# Substitutions in a nanobody modelled against SMU_1061

The target was the UPF0122 protein SMU_1061, possibly a single domain of it.

Target sequence: MEIEKTNRMNALFEFYAALLTDKQMNYIELYYADDYSLAEIAEEFDVSRQAVYDNIKRTEKILEDYEMKLHMYSDYVVRSEIFDAIMKKYPNDPYLQNKISILTTIDNRD

Starting nanobody, numbered sequentially along the chain: QVQLQESGGGLVQAGGSLRLSCAASGSIPSSDAVGWYRQAPGKQREFVAISRFESSQYAGSVKGRFTISRDNAKNTVYLQMNSLEPEDTAVYYCNVLRQKKAYWGQGTQVTVSA

Modelled complex:
């Protein structure tokens, strides 16, 4: 499994998990966040490996569709890049450093 | 923390209209995604409509018949449902997605009779 795909799916999951059904959430989290195999998930839930695979693939598409509609992850990435650029340009401005730190905390709160 | 309460459901004949309301306990900035979902008996919850900023998107089965909107002064989200069909019968839930957290209402029943 490619690191970039795994990182993307975990990021989209963080933003949109609360919109998923319980089954979708459980399967995708075990697979991408907890690194369970399809066989291990299938055994855990007493279903076929194909049923697990099909659910995960459908959930991946649902997460990508939400991102296409809402852009919450891409917005977060762009804000982070802008905050980093501002901090780099003004490294000795404690007022600005404090304000950006507050915005970063808001973006990353649980 | 946002508390949500749906209202406006009920019994309506096919071809009729209803407007659902979702009252929020506080302001809903445009950066929040607001949405409507529905669950018919024996089915999984399905997407109906979602809106963030100036963008609104709909499930194919309701596009052209349903409209999501907001009233910022009342902290309320609406779903205008026109040309209702019996297959629209479900419990309708409103939802606010704020950053990484979702807030759900308790749901309102919509029943469309033939």
């Amino acid at each position: 499994m490619e690191i970039e795909k795994t990182n993307r799916m975990n990021a989209l999951f963080e933003f949109y998990a609360a919109l998923l059904t319980d089954k979708q959430m459980n399967y995708i989290e075990l697979y991408y966040a907890d690194d369970y195999s399809l066989a291990e998930i299938a055994e855990e839930f007493d279903v076929s490996r194909q049923a697990v695979y099909d659910n995960i693939k459908r959930t991946e598409k649902i997460l990508e569709d939400y991102e296409m509609k809402l852009h919450m992850y891409s917005d977060y990435v762009v804000r982070s890049e802008i905050f980093d650029a501002i901090m780099k340009k003004y490294p000795n401005d404690p007022y600005l450093q404090n304000k950006i730190s507050i915005l970063t905390t808001i973006d990353n709160r649980d | 923390q946002v508390q949500l309460q749906e209202s406006g459901g009920g019994l309506v004949q096919a071809g009729g209209s209803l407007r659902l309301s979702c009252a929020a306990s506080g302001s809903i900035p445009s950066s929040d995604a607001v949405g409507w979902y529905r669950q018919a008996p024996g089915k999984q919850r399905e997407f109906v409509a979602i809106s963030r900023f100036e963008s609104s998107q709909y499930a194919g089965s309701v596009k052209g018949r349903f409209t999501i909107s907001r009233d910022n002064a009342k902290n309320t989200v609406y779903l205008q449902m026109n040309s209702l069909e019996p297959e629209d019968t479900a419990v309708y839930y409103c939802n606010v997605l704020r950053q990484k957290k979702a807030y759900w209402g308790q749901g309102t029943q919509v029943t469309v009779s033939a």

All structures and binding outcomes came from computational prediction, and none was measured.

## 1. Isoleucine 50 to glutamate

The isoleucine 50 to glutamate mutant was predicted to bind far less avidly than the reference, initially the starting design. Ile50, in the binder's CDR2 loop, had packed against target Tyr66 and Leu70, whereas the mutant yielded no reliable pose. Burying a carboxylate against these largely nonpolar side chains probably cost hydration without offering a compensating charge.

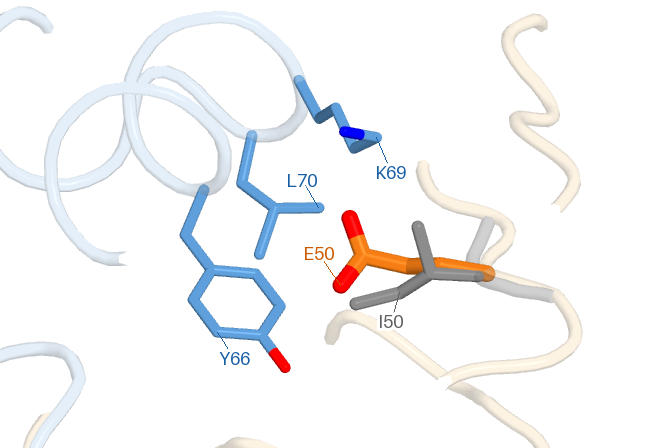
Isoleucine 50 to glutamate, overlaid on the reference pose near target Tyr66, Lys69 and Leu70, with the old side chain gray, the new one orange and target residues blue. Throughout, dashed lines are the polar contacts of just the one model drawn; the text counts only contacts that most of the models share.

## 2. Arginine 52 to leucine

Arginine 52 to leucine was evaluated next, and the prediction was strongly unfavorable. In CDR2, Arg52 had formed a salt bridge with target Asp75, hydrogen-bonded to the backbone of Leu70 and packed against Leu70 and Met72. The mutant could not be placed with confidence. Leucine can pack, but it lacks the charge and hydrogen-bond donors that presumably anchored this loop.

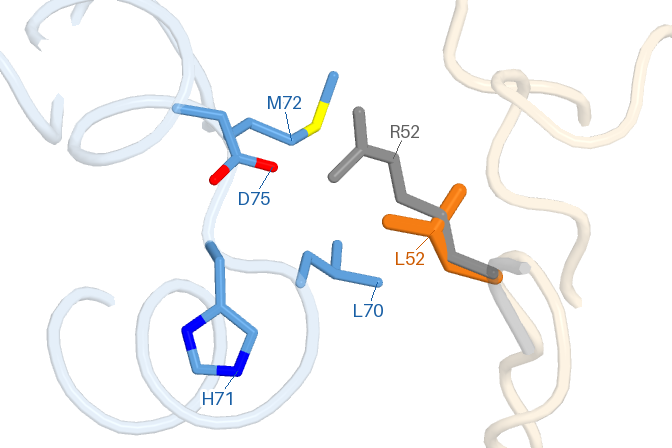
Arginine 52 to leucine, with target Leu70, His71, Met72 and Asp75.

## 3. Leucine 97 to tyrosine

With leucine 97 changed to tyrosine, the binder was expected to associate much less readily than the reference. Leu97, in CDR3, had rested against a hydrophobic patch formed by target Tyr16, Leu19 and Met72. No dependable complex emerged with tyrosine, whose rigid ring and hydroxyl may have fitted that space poorly.

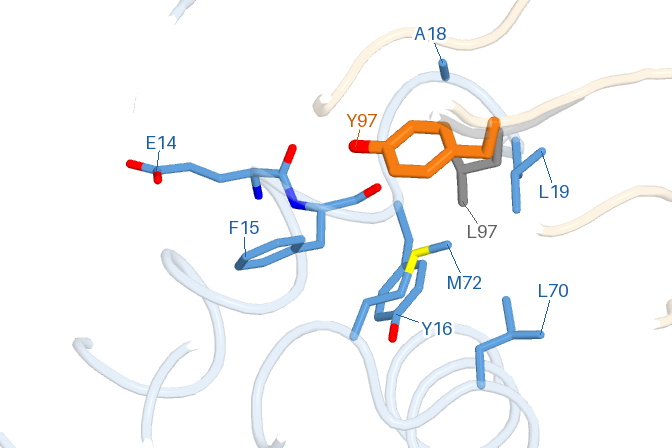
Leucine 97 to tyrosine, overlaid on the reference pose near target Tyr16, Leu19 and Met72.

## 4. Phenylalanine 53 to tyrosine

Changing phenylalanine 53 to tyrosine improved predicted binding, and this mutant became the reference. The CDR2 residue only grazed target Asp75, both before and after. A hydroxyl might suit the surroundings of an acidic residue, but the contacts did not explain the gain.

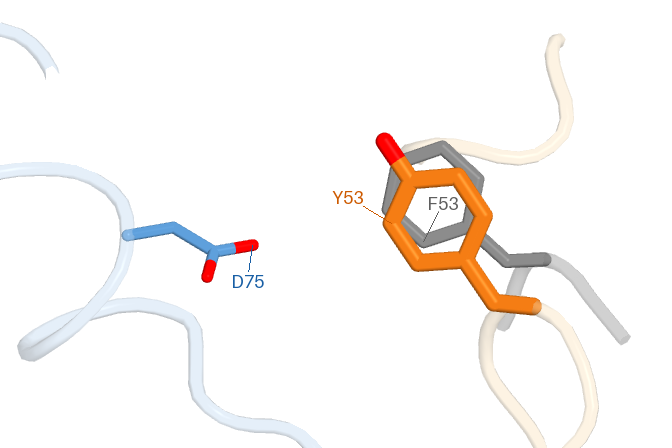
Phenylalanine 53 to tyrosine, with target Asp75.

## 5. Arginine 52 to leucine, with Tyr53

The arginine 52 to leucine mutant of the new reference was predicted to bind far less avidly. A pose without credible support again replaced one in which Arg52 engaged target Leu70, Met72 and Asp75. The neighboring Tyr53 evidently did not compensate for removing the arginine.

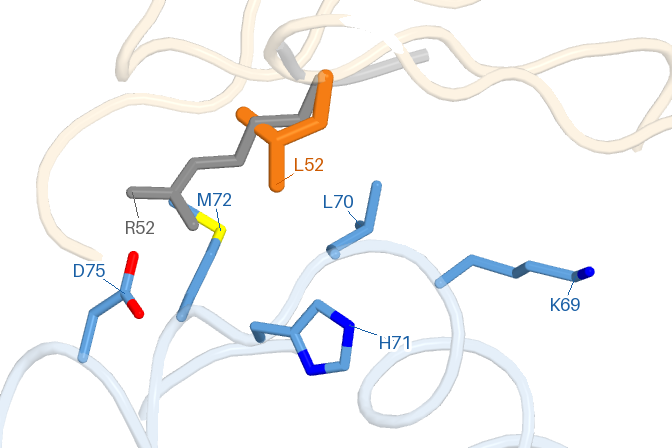
Arginine 52 to leucine, overlaid on the reference pose near target Leu70, Met72 and Asp75.

## 6. Arginine 52 to isoleucine

For arginine 52 to isoleucine, the computed effect on binding was highly unfavorable. The binding mode became uncertain. Like leucine, isoleucine could neither pair with target Asp75 nor donate a side-chain hydrogen bond to the Leu70 backbone, suggesting that hydrophobic packing alone was insufficient.

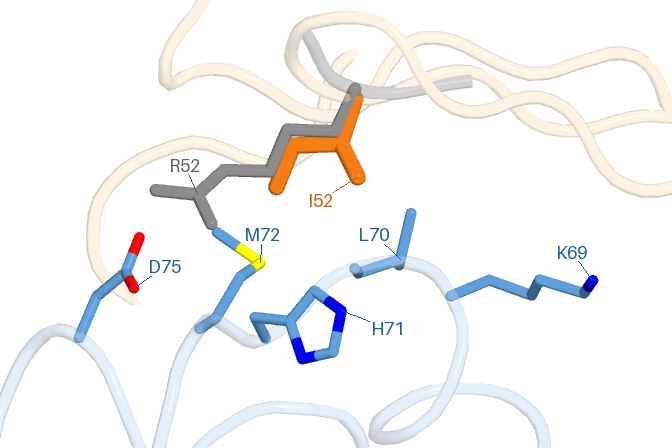
Arginine 52 to isoleucine, overlaid on the reference pose near target Leu70, Met72 and Asp75.

## 7. Leucine 97 to histidine

The binder carrying leucine 97 to histidine was predicted to associate far less readily than the reference. No trustworthy pose was obtained. The flat, polar imidazole was probably a poor replacement for leucine against target Tyr16, Leu19 and Met72, where its nitrogens could have lacked hydrogen-bond partners.

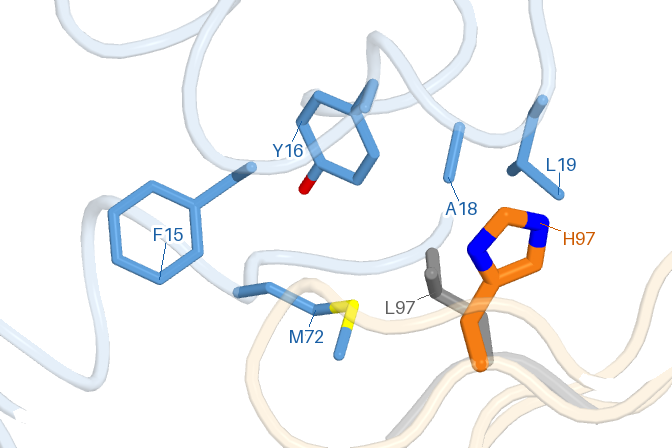
Leucine 97 to histidine, overlaid on the reference pose near target Tyr16, Leu19 and Met72.

## 8. Glutamine 99 to isoleucine

Converting glutamine 99 to isoleucine caused a large loss of predicted binding. In the reference, this CDR3 glutamine made only marginal contact with target Phe15, Met72, Ile106 and Asp107, while isoleucine packed against Phe15 and Asp107. Closer packing therefore did not ensure a better outcome.

In the starting design, Gln99 had hydrogen-bonded to target Arg109 and the Ile106 backbone. The site may thus prefer a polar side chain, although those bonds were not seen in the current reference.

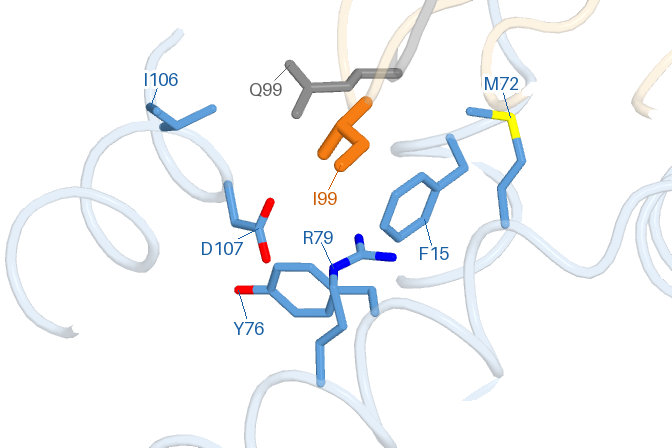
Glutamine 99 to isoleucine, with target Phe15, Met72, Ile106 and Asp107 among the residues drawn.

## 9. Arginine 52 to threonine

The arginine 52 to threonine mutant was expected to bind much less avidly than the reference. Its position on the target was unresolved. Threonine offers a hydroxyl, but it is uncharged and was probably too short to reproduce the bonds to target Asp75 and the Leu70 backbone.

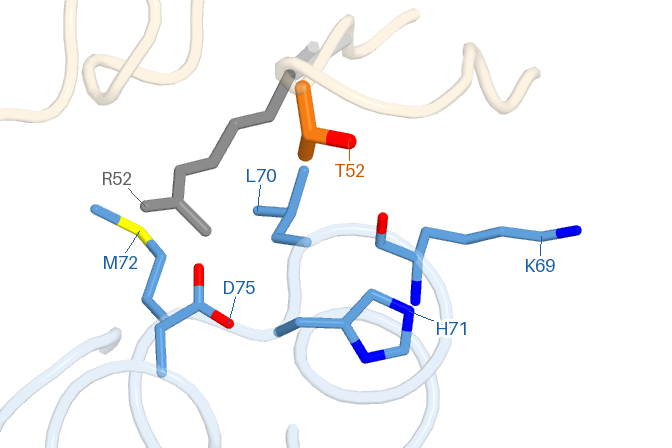
Arginine 52 to threonine, overlaid on the reference pose near target Leu70, Met72 and Asp75.

## 10. Leucine 97 to tyrosine, with Tyr53

Leucine 97 to tyrosine was reassessed in the Tyr53 background, and the prediction was markedly unfavorable. The packing on target Tyr16, Leu19 and Met72 again gave way to an unreliable pose. Agreement across both backgrounds supported a local mismatch between the ring and this patch.

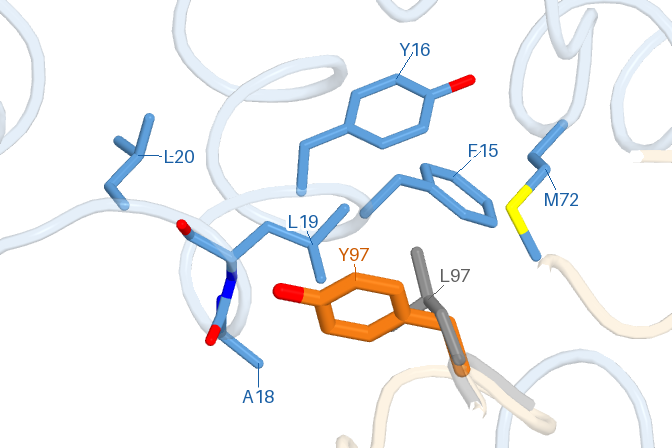
Leucine 97 to tyrosine, overlaid on the reference pose near target Tyr16, Leu19 and Met72.

## 11. Glutamine 57 to leucine

With glutamine 57 changed to leucine, the binder was predicted to associate more readily, and this mutant became the reference, retaining Tyr53. In CDR2, Gln57 had packed against target Lys69, whereas Leu57 also reached Asp65 and Tyr66. Leucine plausibly suited the tyrosine ring and the aliphatic stem of the lysine.

The gain came despite losses elsewhere: binder Ala33 no longer packed against target Leu70, and binder Ser55 lost its hydrogen bond to the Lys69 backbone.

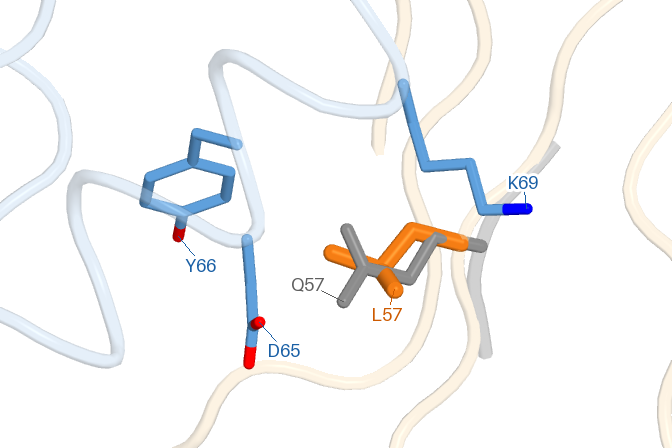
Glutamine 57 to leucine, with target Asp65, Tyr66 and Lys69.

## 12. Serine 56 to alanine

Changing serine 56 to alanine left predicted binding essentially unchanged. Either residue at this CDR2 position merely brushed target Lys69, so the hydroxyl appeared to contribute little. The substitution was not carried forward.

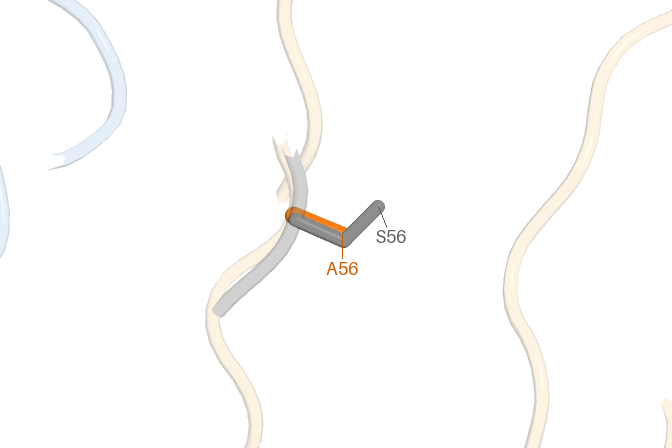
Serine 56 to alanine, with no target residue close enough to be drawn.

## 13. Arginine 52 to tyrosine

The arginine 52 to tyrosine mutant was predicted to bind far less avidly than the reference. It produced no convincing complex. Tyrosine is large and can donate a hydrogen bond, but cannot form a salt bridge with target Asp75. Together with the earlier substitutions here, this suggested a need for arginine's combination of charge, reach and flexibility.

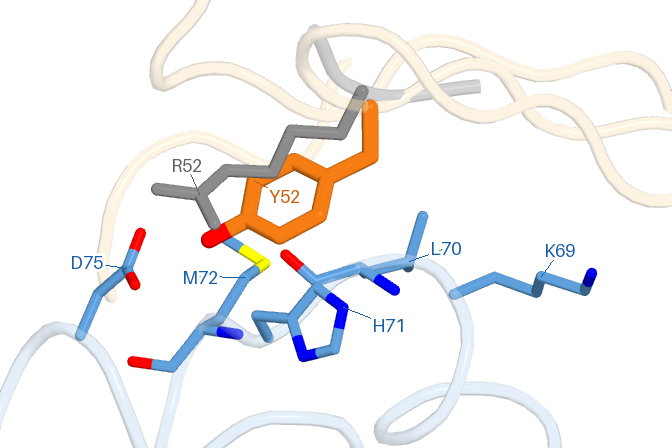
Arginine 52 to tyrosine, overlaid on the reference pose near target Leu70, Met72 and Asp75.

## 14. Leucine 97 to isoleucine

For leucine 97 to isoleucine, the computed effect on binding was strongly unfavorable. Ile97 still packed against target Leu19 and Met72 but no longer against Tyr16. In the binder's framework, Arg45 lost its hydrogen bond to the target's Leu19 backbone and its packing on Thr21. Binder Ser55 exchanged packing on target Lys69 for a hydrogen bond to that residue's backbone.

Because these isomers are similarly hydrophobic, shape was the likely cause. Branching closer to the backbone may have shifted how the binder sat on the target.

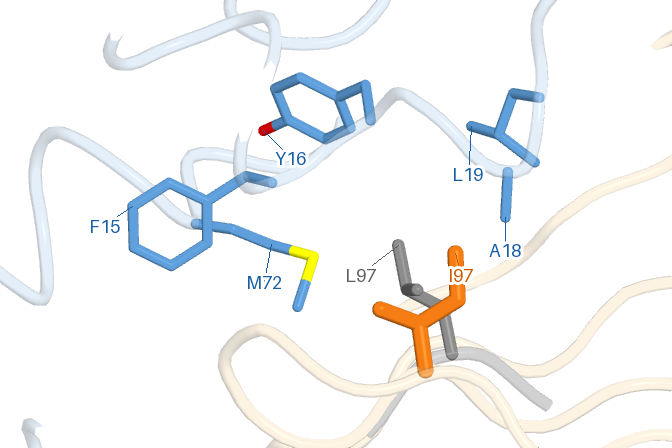
Leucine 97 to isoleucine, with target Phe15, Tyr16, Ala18, Leu19 and Met72.

## 15. Tyrosine 53 to tryptophan

The binder carrying tyrosine 53 to tryptophan was expected to associate about as readily as the reference. The larger ring likewise only skimmed target Asp75, consistent with a peripheral position that had room to spare. Tyr53 was retained.

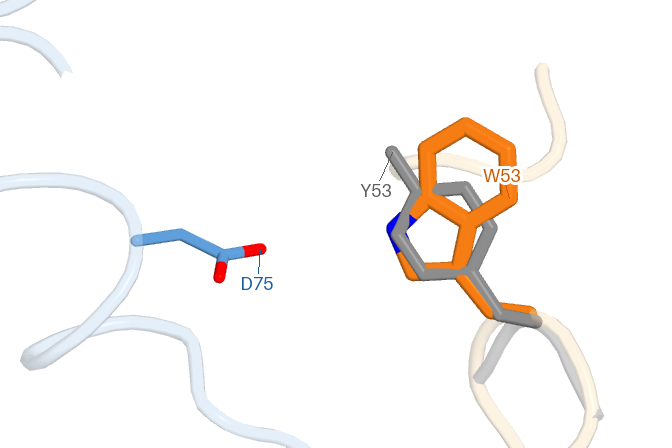
Tyrosine 53 to tryptophan, with target Asp75.

## 16. Serine 51 to methionine

Replacing serine 51 with methionine produced no appreciable change in predicted binding. Both residues at this CDR2 position had only slight contact with target Leu70, suggesting that the longer side chain was not directed into the interface. Ser51 was retained.

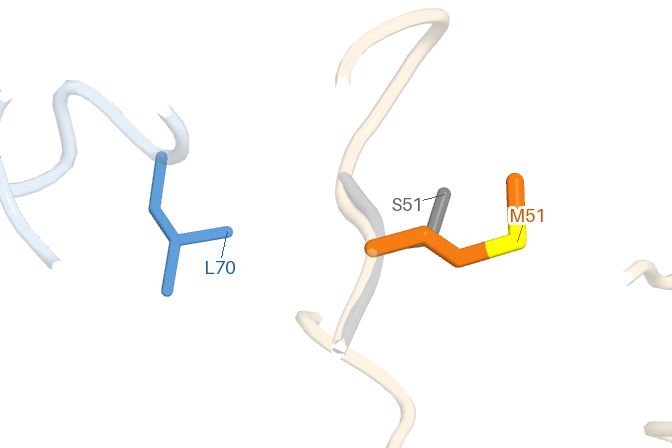
Serine 51 to methionine, with target Leu70.

## Final design and target preferences

The best design was mutant 11, which combined phenylalanine 53 to tyrosine with glutamine 57 to leucine. Its predicted binding was far better than that of the starting design, and its interface was modelled with moderate confidence.

Final sequence: QVQLQESGGGLVQAGGSLRLSCAASGSIPSSDAVGWYRQAPGKQREFVAISRYESSLYAGSVKGRFTISRDNAKNTVYLQMNSLEPEDTAVYYCNVLRQKKAYWGQGTQVTVSA

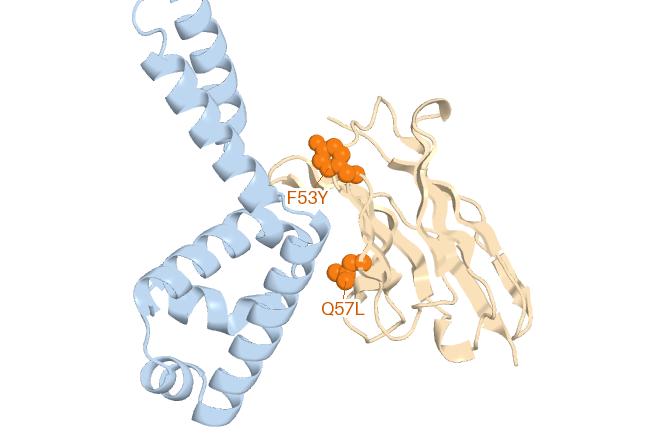
The final complex, with the target pale blue, the binder pale orange and side chains that differ from the start shown as orange spheres.

Several binder contacts in this model were never tested by substitution. In the framework, Tyr37 packed on target Leu19 and hydrogen-bonded to Tyr66, Arg45 bonded to the backbones of Leu19 and Leu20, Gln44 packed on Lys23, and Phe47 packed on Tyr66. In CDR3, Lys100 formed a salt bridge with target Glu14, and Ala102 packed on Ala18.

Among the tested binder positions, the predictions favored arginine at 52 to engage target Asp75 and the Leu70 backbone, and leucine at 97 to fit Tyr16, Leu19 and Met72. They also favored nonpolar side chains along the target's Tyr66 helix, with isoleucine at 50 and leucine at 57. Glutamine was preferred at 99, where it bonded to the target's Ile106 backbone in the final model. Tyrosine or tryptophan served at 53, while 51 and 56 tolerated the changes tried. The predictions argued against a negative charge at 50, uncharged replacements at 52, polar rings at 97, and isoleucine at either 97 or 99.